Mutational analysis of a minibinder designed against a plasmid stabilization system protein

The starting design was a 63-residue minibinder that laid two helices, joined by a loop, against a plasmid stabilization system protein from Gammaproteobacteria. All structures and binding outcomes described here were predicted computationally, not measured.

Target sequence: MNYEFHPAAEAEFLESVGFYDSRVRGLGAAFIAEFERTIELIAQSPGQRPLECAPDIRRAPMHRFPFSLLYRERRAVIQILAVAHDRRRPQYWLGRV

Starting binder sequence: MKSKKEKREELIDKKFKIANILGEKVKAIFKKNGGGVPSKELKEAEAEFDKVEDEIIAEYKKL

This is the structural model for those sequences.
């Protein structure tokens, strides 16, 4: 199953990669790897996780990074709505739907 | 027998579990305070979270 970014989520992803890479050489690559692993887990069972927001938005946490992916399935594509730092205001991404 | 790298990875995992708890605390304060109005309580919880996040990054630097 393929995925796509909302433009704002892509911006968050790239900012986060840059942040980690600027702090520790290679940590941005580790962030990318954990993002990809999280996508693979979502793709295995896109409807398995509880709803974060009705009717179709779900949340998947990233391993060892304080980020979560907010996503929904549309036409057999996983749309990443946010790459959200865990201390951000809940549901700040609602304007993207 | 765990290597130095494996022990450090375990420490990162423990600190990340603490960061998760603190992140939930920050979210709960946002909800109580009506959407993120600044407060001493919110600032203190954010500082606790940020401190643990900095500690995690410092441990990654040692890997």
């Amino acid at each position: 199953m393929n995925y796509e970014f909302h433009p704002a989520a892509e911006a968050e992803f790239l900012e986060s990669v840059g942040f980690y890479d600027s702090r520790v050489r290679g940590l941005g690559a580790a962030f990318i790897a954990e993002f990809e692993r999280t996508i693979e887990l979502i793709a295995q069972s896109p409807g398995q996780r509880p709803l974060e927001c009705a009717p179709d938005i779900r949340r998947a946490p990233m391993h060892r990074f304080p980020f979560s992916l907010l996503y929904r399935e549309r036409r057999a594509v996983i749309q990443i709505l946010a790459v959200a730092h865990d201390r951000r205001r809940p549901q700040y991404w609602l304007g993207r739907v | 027998m765990k290597s130095k790298k494996e022990k450090r990875e375990e420490l990162i995992d423990k600190k990340f579990k603490i960061a998760n708890i603190l992140g939930e605390k920050v979210k709960a304060i946002f909800k109580k305070n009506g959407g993120g109005v600044p407060s001493k309580e919110l600032k203190e919880a954010e500082a606790e979270f940020d401190k643990v996040e900095d500690e995690i990054i410092a441990e990654y630097k040692k890997l």

On the binder's first helix, Asp13 paired with target Arg64, Phe16 lay against the target loop from Arg64 to Pro66, and Val26, Lys27 and Phe30 met the loop from Asp86 to Pro90. On the second helix, Glu46, Phe49 and Asp50 gathered around target Arg87, while later residues reached the target's Phe19 to Leu27 stretch. Each variant was made from, and compared with, the best design so far, called the working design.

The first variant carried I12V, at a binder isoleucine that only grazed target Arg64. Predicted affinity stood below that of the working design. The variant could not be placed reliably on the target, and so marginal a contact does not explain the loss.

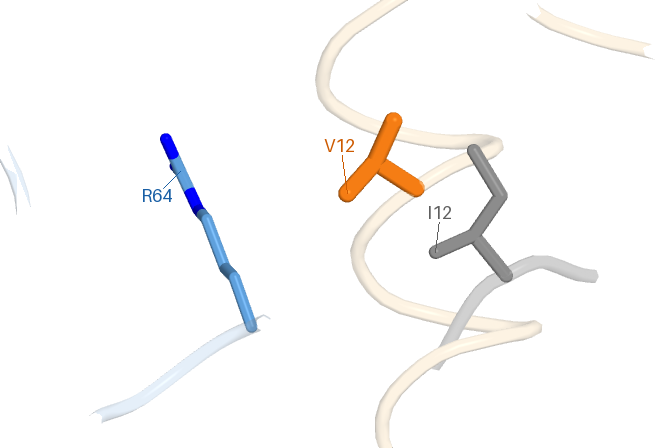
Binder mutation I12V beside target Arg64, with the old side chain in gray, the new one in orange and the target in blue. Dashes in these pictures mark polar contacts in a single prediction; the text follows the consensus of the predictions, so the two can differ.

The next variant combined D13W, E53I and K61F. Binder Asp13 had formed a salt bridge with target Arg64, Glu53 had touched target Pro66 and hydrogen-bonded to His85, and Lys61 had rested on target Val24. The modelled association seemed to deteriorate sharply, and no dependable binding mode emerged. Replacing two interacting carboxylates with hydrophobic groups was a plausible cause, although the mutations were not separated.

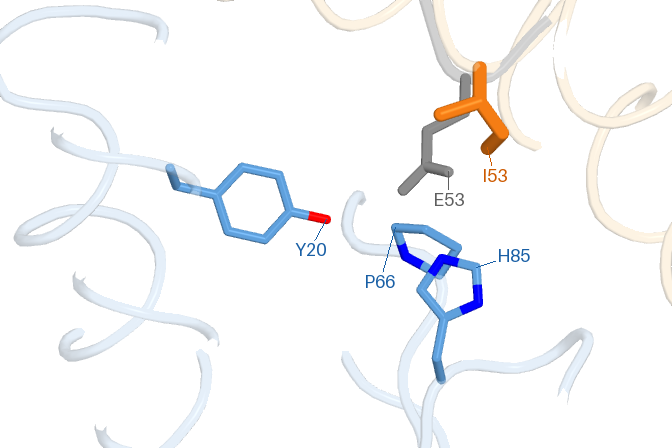
E53I, overlaid on the earlier design's pose, with target Tyr20, Pro66 and His85.

F49V, D50Y and E53H were tried together. Binder Phe49 had lain against target Pro66, His85 and Arg87, Asp50 had paired with that arginine, and Glu53 had contacted the proline and histidine. Binding dropped steeply, according to the model. The complex was uncertain, possibly because the second helix lost a broad aromatic contact along with acidic groups.

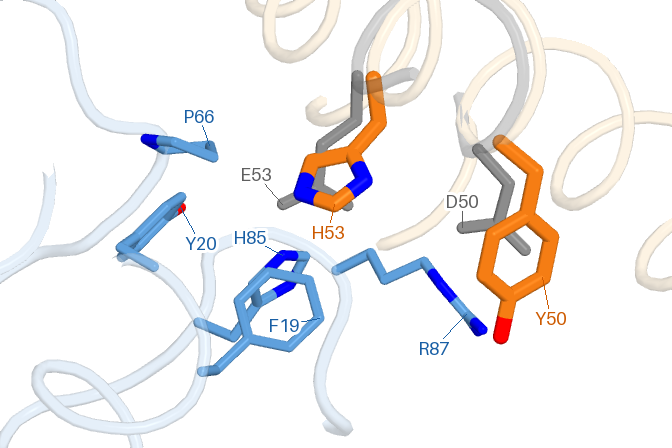
D50Y and E53H, overlaid on the earlier design's pose, with target Phe19, Tyr20, Pro66, His85 and Arg87.

D13Y, replacing the binder aspartate paired with target Arg64, was checked alone in silico. It looked like a large downgrade in predicted binding and gave no trustworthy placement. Tyrosine is bulky and neutral, so the result suggested that this site preferred a carboxylate opposite the arginine.

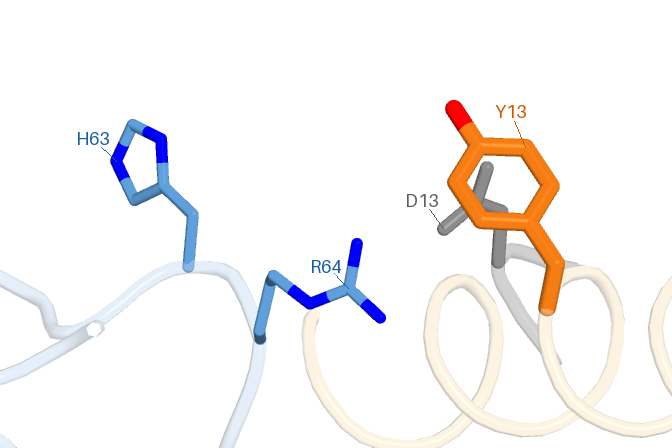
D13Y with target His63 and Arg64.

Three acidic binder residues were changed by E9N, D13L and D54G. Glu9 had skimmed target Arg64, while Asp13 and Asp54 had formed salt bridges with target Arg64 and Arg23, respectively. The computed outcome for binding was a decline, with the interface left undefined. Removing negative charge opposite arginines probably contributed, though the contacts do not explain why this cost less than D13Y alone.

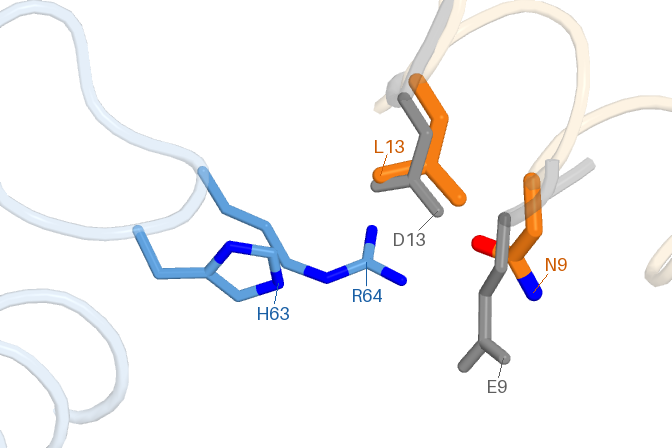
D13L and E9N with target His63 and Arg64.

Another variant carried N20H, K27R and F30W. Binder Asn20 had scarcely reached target Asp86, Lys27 had touched target Asp86 and Pro90 near the like-charged Arg59, and Phe30 had covered target Arg89 and Pro90. Predicted affinity stood above that of the working design, and all three mutations were carried forward.

Binder His20 now hydrogen-bonded to target Asp86 and the backbone of Met62 and Phe65, and touched Pro66. Binder Arg27 stayed on target Pro90 near Arg59, and Trp30 kept the partners of the old phenylalanine. Elsewhere in the binder, Glu24 gained a salt bridge to target Arg59 and Phe49 reached target Asp86, while Tyr60 lost a hydrogen bond to the target backbone at Arg64. The histidine's new bonds offered a likely explanation, but no mutation could be credited individually.

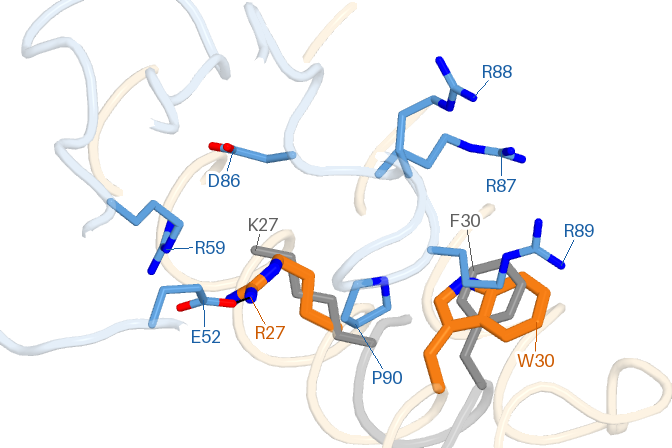
K27R and F30W with target Glu52, Arg59 and Asp86 through Pro90.

F49Y, D50E and I57D followed. Binder Phe49 had contacted target Pro66 and His85 through Arg87, Asp50 had paired with target Arg87, and Ile57 had leaned on target Phe19 and Arg23. The predicted association seemed to worsen greatly, leaving no reliable arrangement. Adding a hydroxyl and a charge at closely fitted nonpolar positions may have been costly, since polar groups need partners when they shed water.

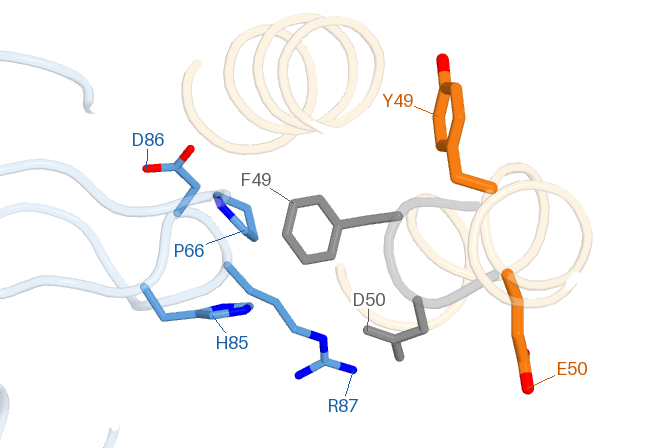
F49Y and D50E, overlaid on the earlier design's pose, with target Pro66, His85, Asp86 and Arg87.

D13Q, R27Q and K61W were tried at binder residues that had contacted target Arg64, Pro90 and Val24, respectively. Modelled binding dropped heavily, and the binder's position became uncertain. Any relief of repulsion from target Arg59 and Arg23, near the two basic residues, was apparently outweighed. Loss of the Asp13 salt bridge was again a candidate cause.

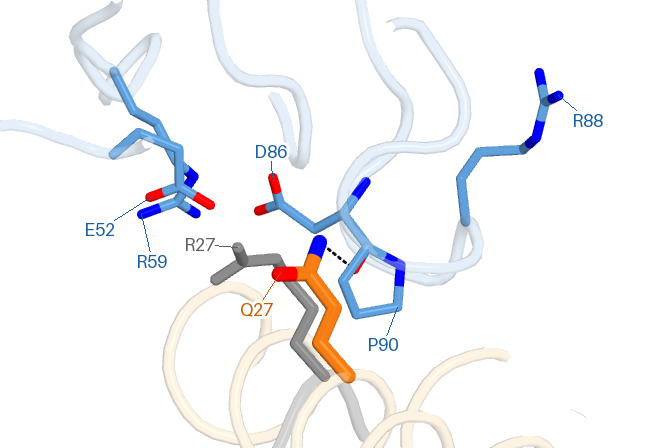
R27Q with target Glu52, Arg59, Asp86, Arg88 and Pro90.

V26D was checked at a binder valine that sat against target Arg87. In silico it looked like a major downgrade, with no credible complex. Although aspartate can pair with arginine, this position probably needed a nonpolar surface. The new charge may also have repelled binder Glu46 and Asp50, which already engaged the same arginine.

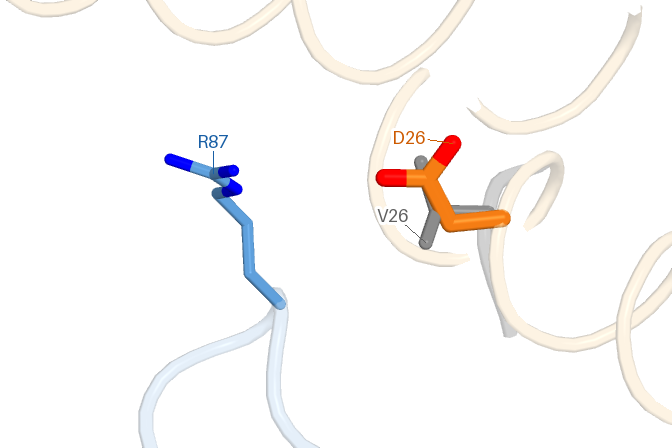
V26D with target Arg87.

The mutation A19I enlarged a binder alanine that only just reached target Pro66. The predicted outcome for binding was a large improvement, and the variant became the working design. Ile19 settled against the proline, while binder Phe16 and His20 lost contact with it, and His20 exchanged its backbone hydrogen bond from target Phe65 to His63. The branched side chain likely filled space beside the proline ring that alanine had left open.

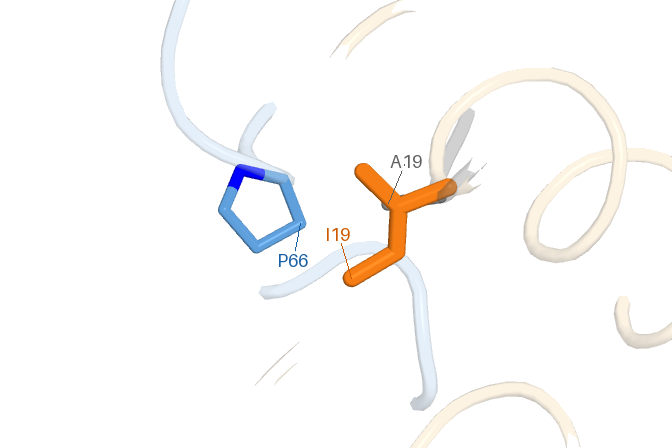
A19I with target Pro66.

E53M replaced the binder glutamate that hydrogen-bonded to target His85. Expected affinity stood far below that of the working design, and no new contacts could be assigned with confidence. Methionine has a similar reach but hydrogen-bonds poorly, which pointed to a need for a polar tip here.

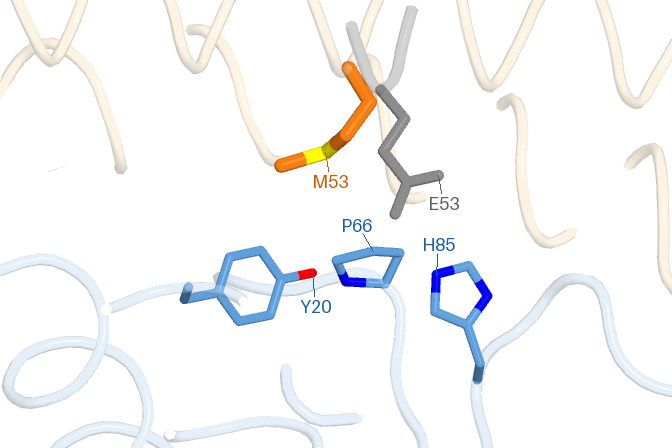
E53M with target Tyr20, Pro66 and His85.

The next variant combined F16M, R27E and D50N. Binder Phe16 had rested on target Arg64 and Phe65, and Asp50 had paired with target Arg87. Binder Arg27 by now formed a salt bridge with target Glu52 and lay against Arg59 and Pro90. The computed association seemed to deteriorate markedly.

Binder Glu27 paired with target Arg59 but faced the like-charged Glu52, and binder Glu24 lost its own bridge to that arginine. Met16 added contact with target Pro66, Asn50 held target Arg87 by a hydrogen bond alone, and His20 lost its bonds to the target backbone. The new contacts apparently failed to compensate for the disrupted polar network.

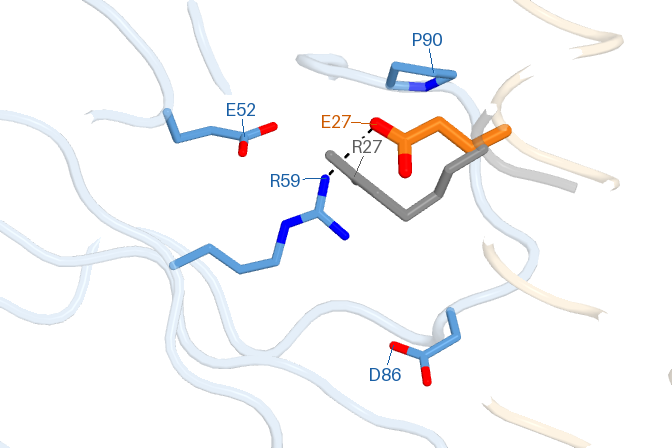
R27E with target Glu52, Arg59, Asp86 and Pro90.

D13E was tried at the binder aspartate paired with target Arg64. Binding held about steady in the model, and the working design retained Asp13. Glu13 preserved the salt bridge and added a hydrogen bond to target His63 without evident benefit. Every variant with a neutral residue here had fared worse, so charge seemed to matter more than length.

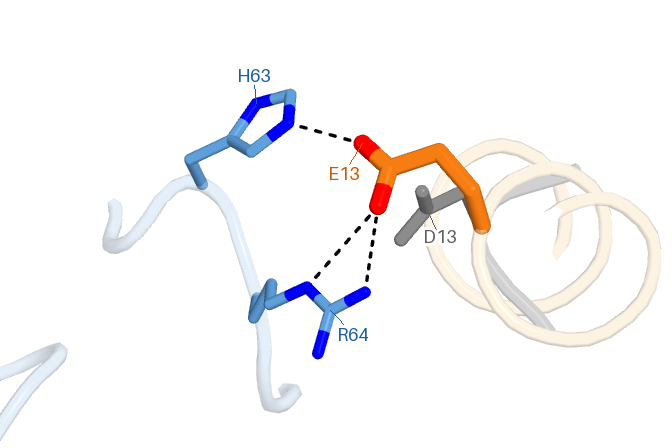
D13E with target His63 and Arg64.

F16M, I19L and D50R were checked together. Binder Phe16 had touched target Arg64 and Phe65, Ile19 had met target Pro66, and Asp50 had paired with target Arg87. The prediction looked like a downgrade. Met16 and Leu19 kept the old partners, but Arg50 put a positive charge beside target Arg87, which also lost its salt bridge to binder Glu46. Repulsion was the most apparent liability, though it was not tested alone.

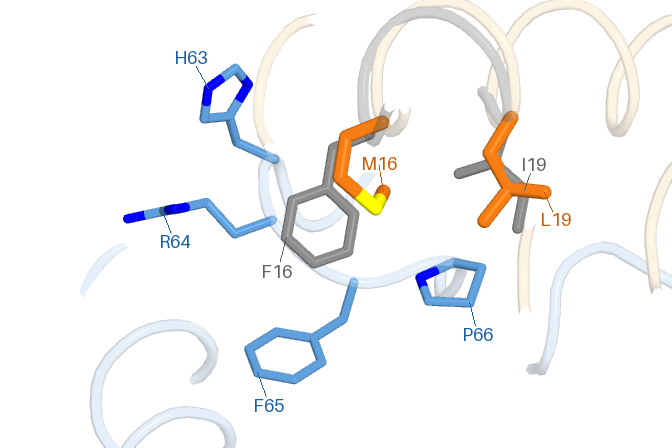
F16M and I19L with target His63, Arg64, Phe65 and Pro66.

The binder next received E24D, G35N and E53Q. Glu24 had paired with target Arg59, the backbone of Gly35 in the binder's loop had hydrogen-bonded to target Arg89, and Glu53 had bonded to target His85. The modelled outcome for binding was a decline. Asp24 hardly reached the arginine, Asn35 bonded instead to the backbone of target Pro90, and Gln53 kept the histidine bond. The shorter acid or the loss of glycine's flexibility may have been responsible.

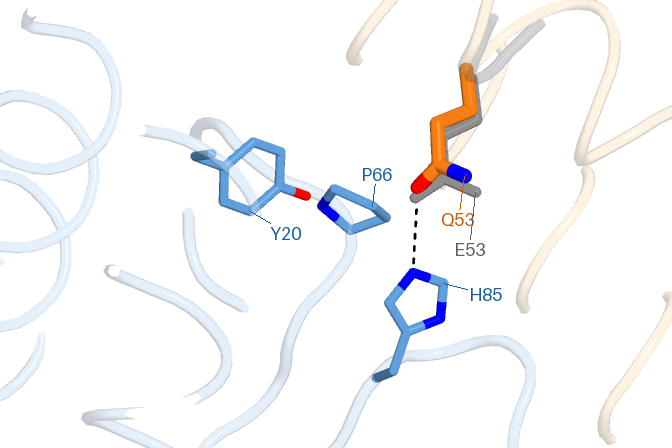
E53Q with target Tyr20, Pro66 and His85.

F16V, R27Y and E46Q were then combined. Binder Phe16 had covered target Arg64 and Phe65, Arg27 had engaged target Glu52, Arg59 and Pro90, and Glu46 had paired with target Arg87. Predicted affinity stood far below that of the working design. Val16 no longer reached the target phenylalanine, Tyr27 retained only the proline, and Gln46 touched its arginine without a salt bridge. Reduced contact along the first helix plausibly contributed.

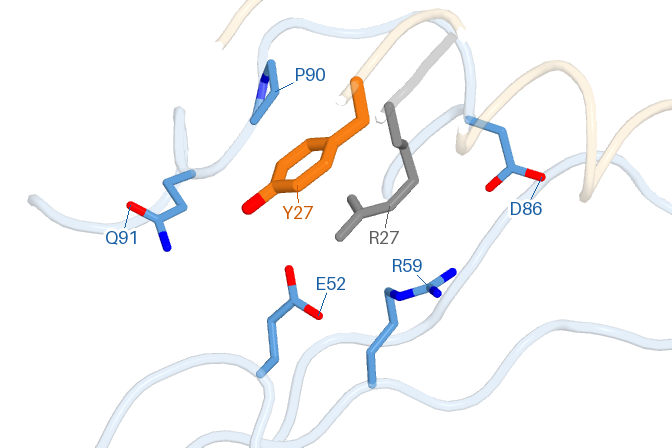
R27Y with target Glu52, Arg59, Asp86, Pro90 and Gln91.

Another variant carried H20S, D50N and E53M. Binder His20 had bonded to the target backbone at Met62 and His63, while Asp50 and Glu53 had engaged target Arg87 and His85, respectively. The modelled association seemed to weaken severely, with no well-defined complex. E53M alone had produced a large loss, so the effects of the other two mutations remained unresolved.

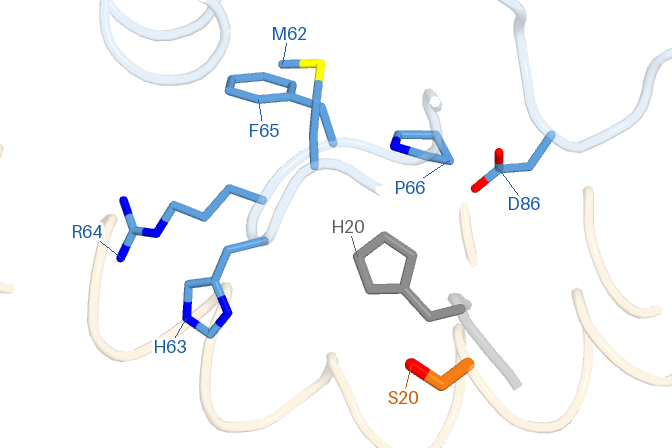
H20S, overlaid on the earlier design's pose, with target Met62 through Pro66 and Asp86.

E46L was tried at a binder glutamate that both lay against target Arg87 and formed a salt bridge with it. Binding rose, according to the model, and the mutation was kept. Leu46 still rested on the arginine, while binder Asp50 kept its salt bridge but lost its close packing there. Binder Trp30 gained a hydrogen bond to the backbone of target Arg87 and contact with Arg88, and binder Glu53 bonded to target Tyr20. With Asp50 supplying a countercharge, leucine may have better suited the arginine's hydrocarbon stem.

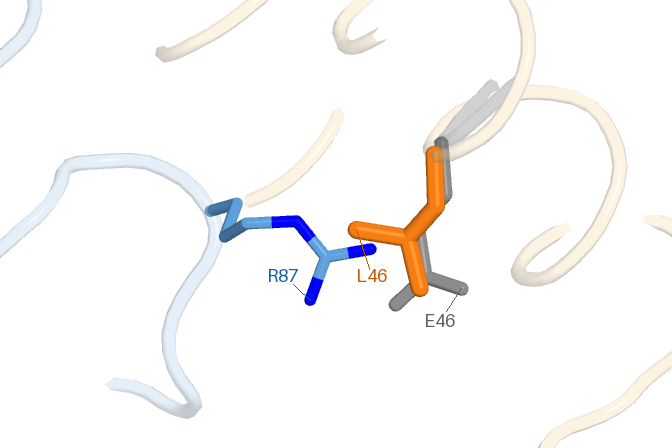
E46L with target Arg87.

The best design overall carried A19I, N20H, K27R, F30W and E46L. It had a confidently modelled interface and was predicted to bind far better than the starting design.

Final binder sequence: MKSKKEKREELIDKKFKIIHILGEKVRAIWKKNGGGVPSKELKEALAEFDKVEDEIIAEYKKL

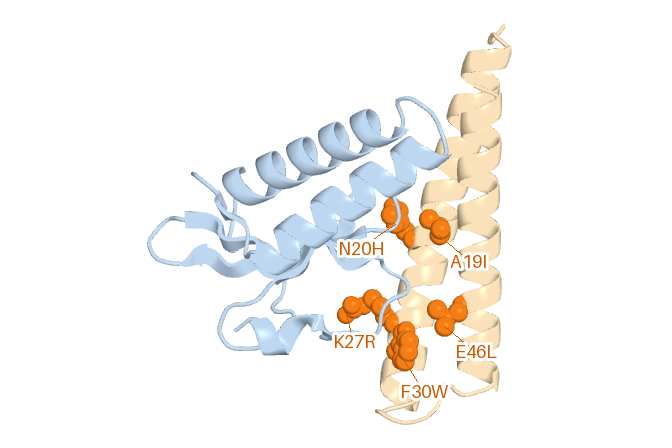
The final complex, with the target in pale blue, the binder in pale orange and side chains that differ from the start as orange spheres.

The predictions favored a binder that met this target's arginine-bearing loops with both nonpolar surface and selected acids. The clearest individual gains came from binder Ile19 against target Pro66 and Leu46 against target Arg87. Binder Phe16, Val26, Trp30, Phe49 and Ile57 supplied further hydrophobic contact. The preferred polar groups were an acid of either length at binder position 13 for target Arg64 and a hydrogen-bonding side chain at 53 for target His85. Combined mutations also supported, less directly, binder His20 against the target backbone and Glu24, Arg27 and Asp50 opposite target Arg59, Glu52 and Arg87, respectively. The predictions disfavored neutralizing binder position 13, shortening Ile12, and placing aspartate at 26 or a hydrophobic residue at 53, as well as variants that reversed the charge at 27 or 50 or reduced Phe16 or Phe49 to valine.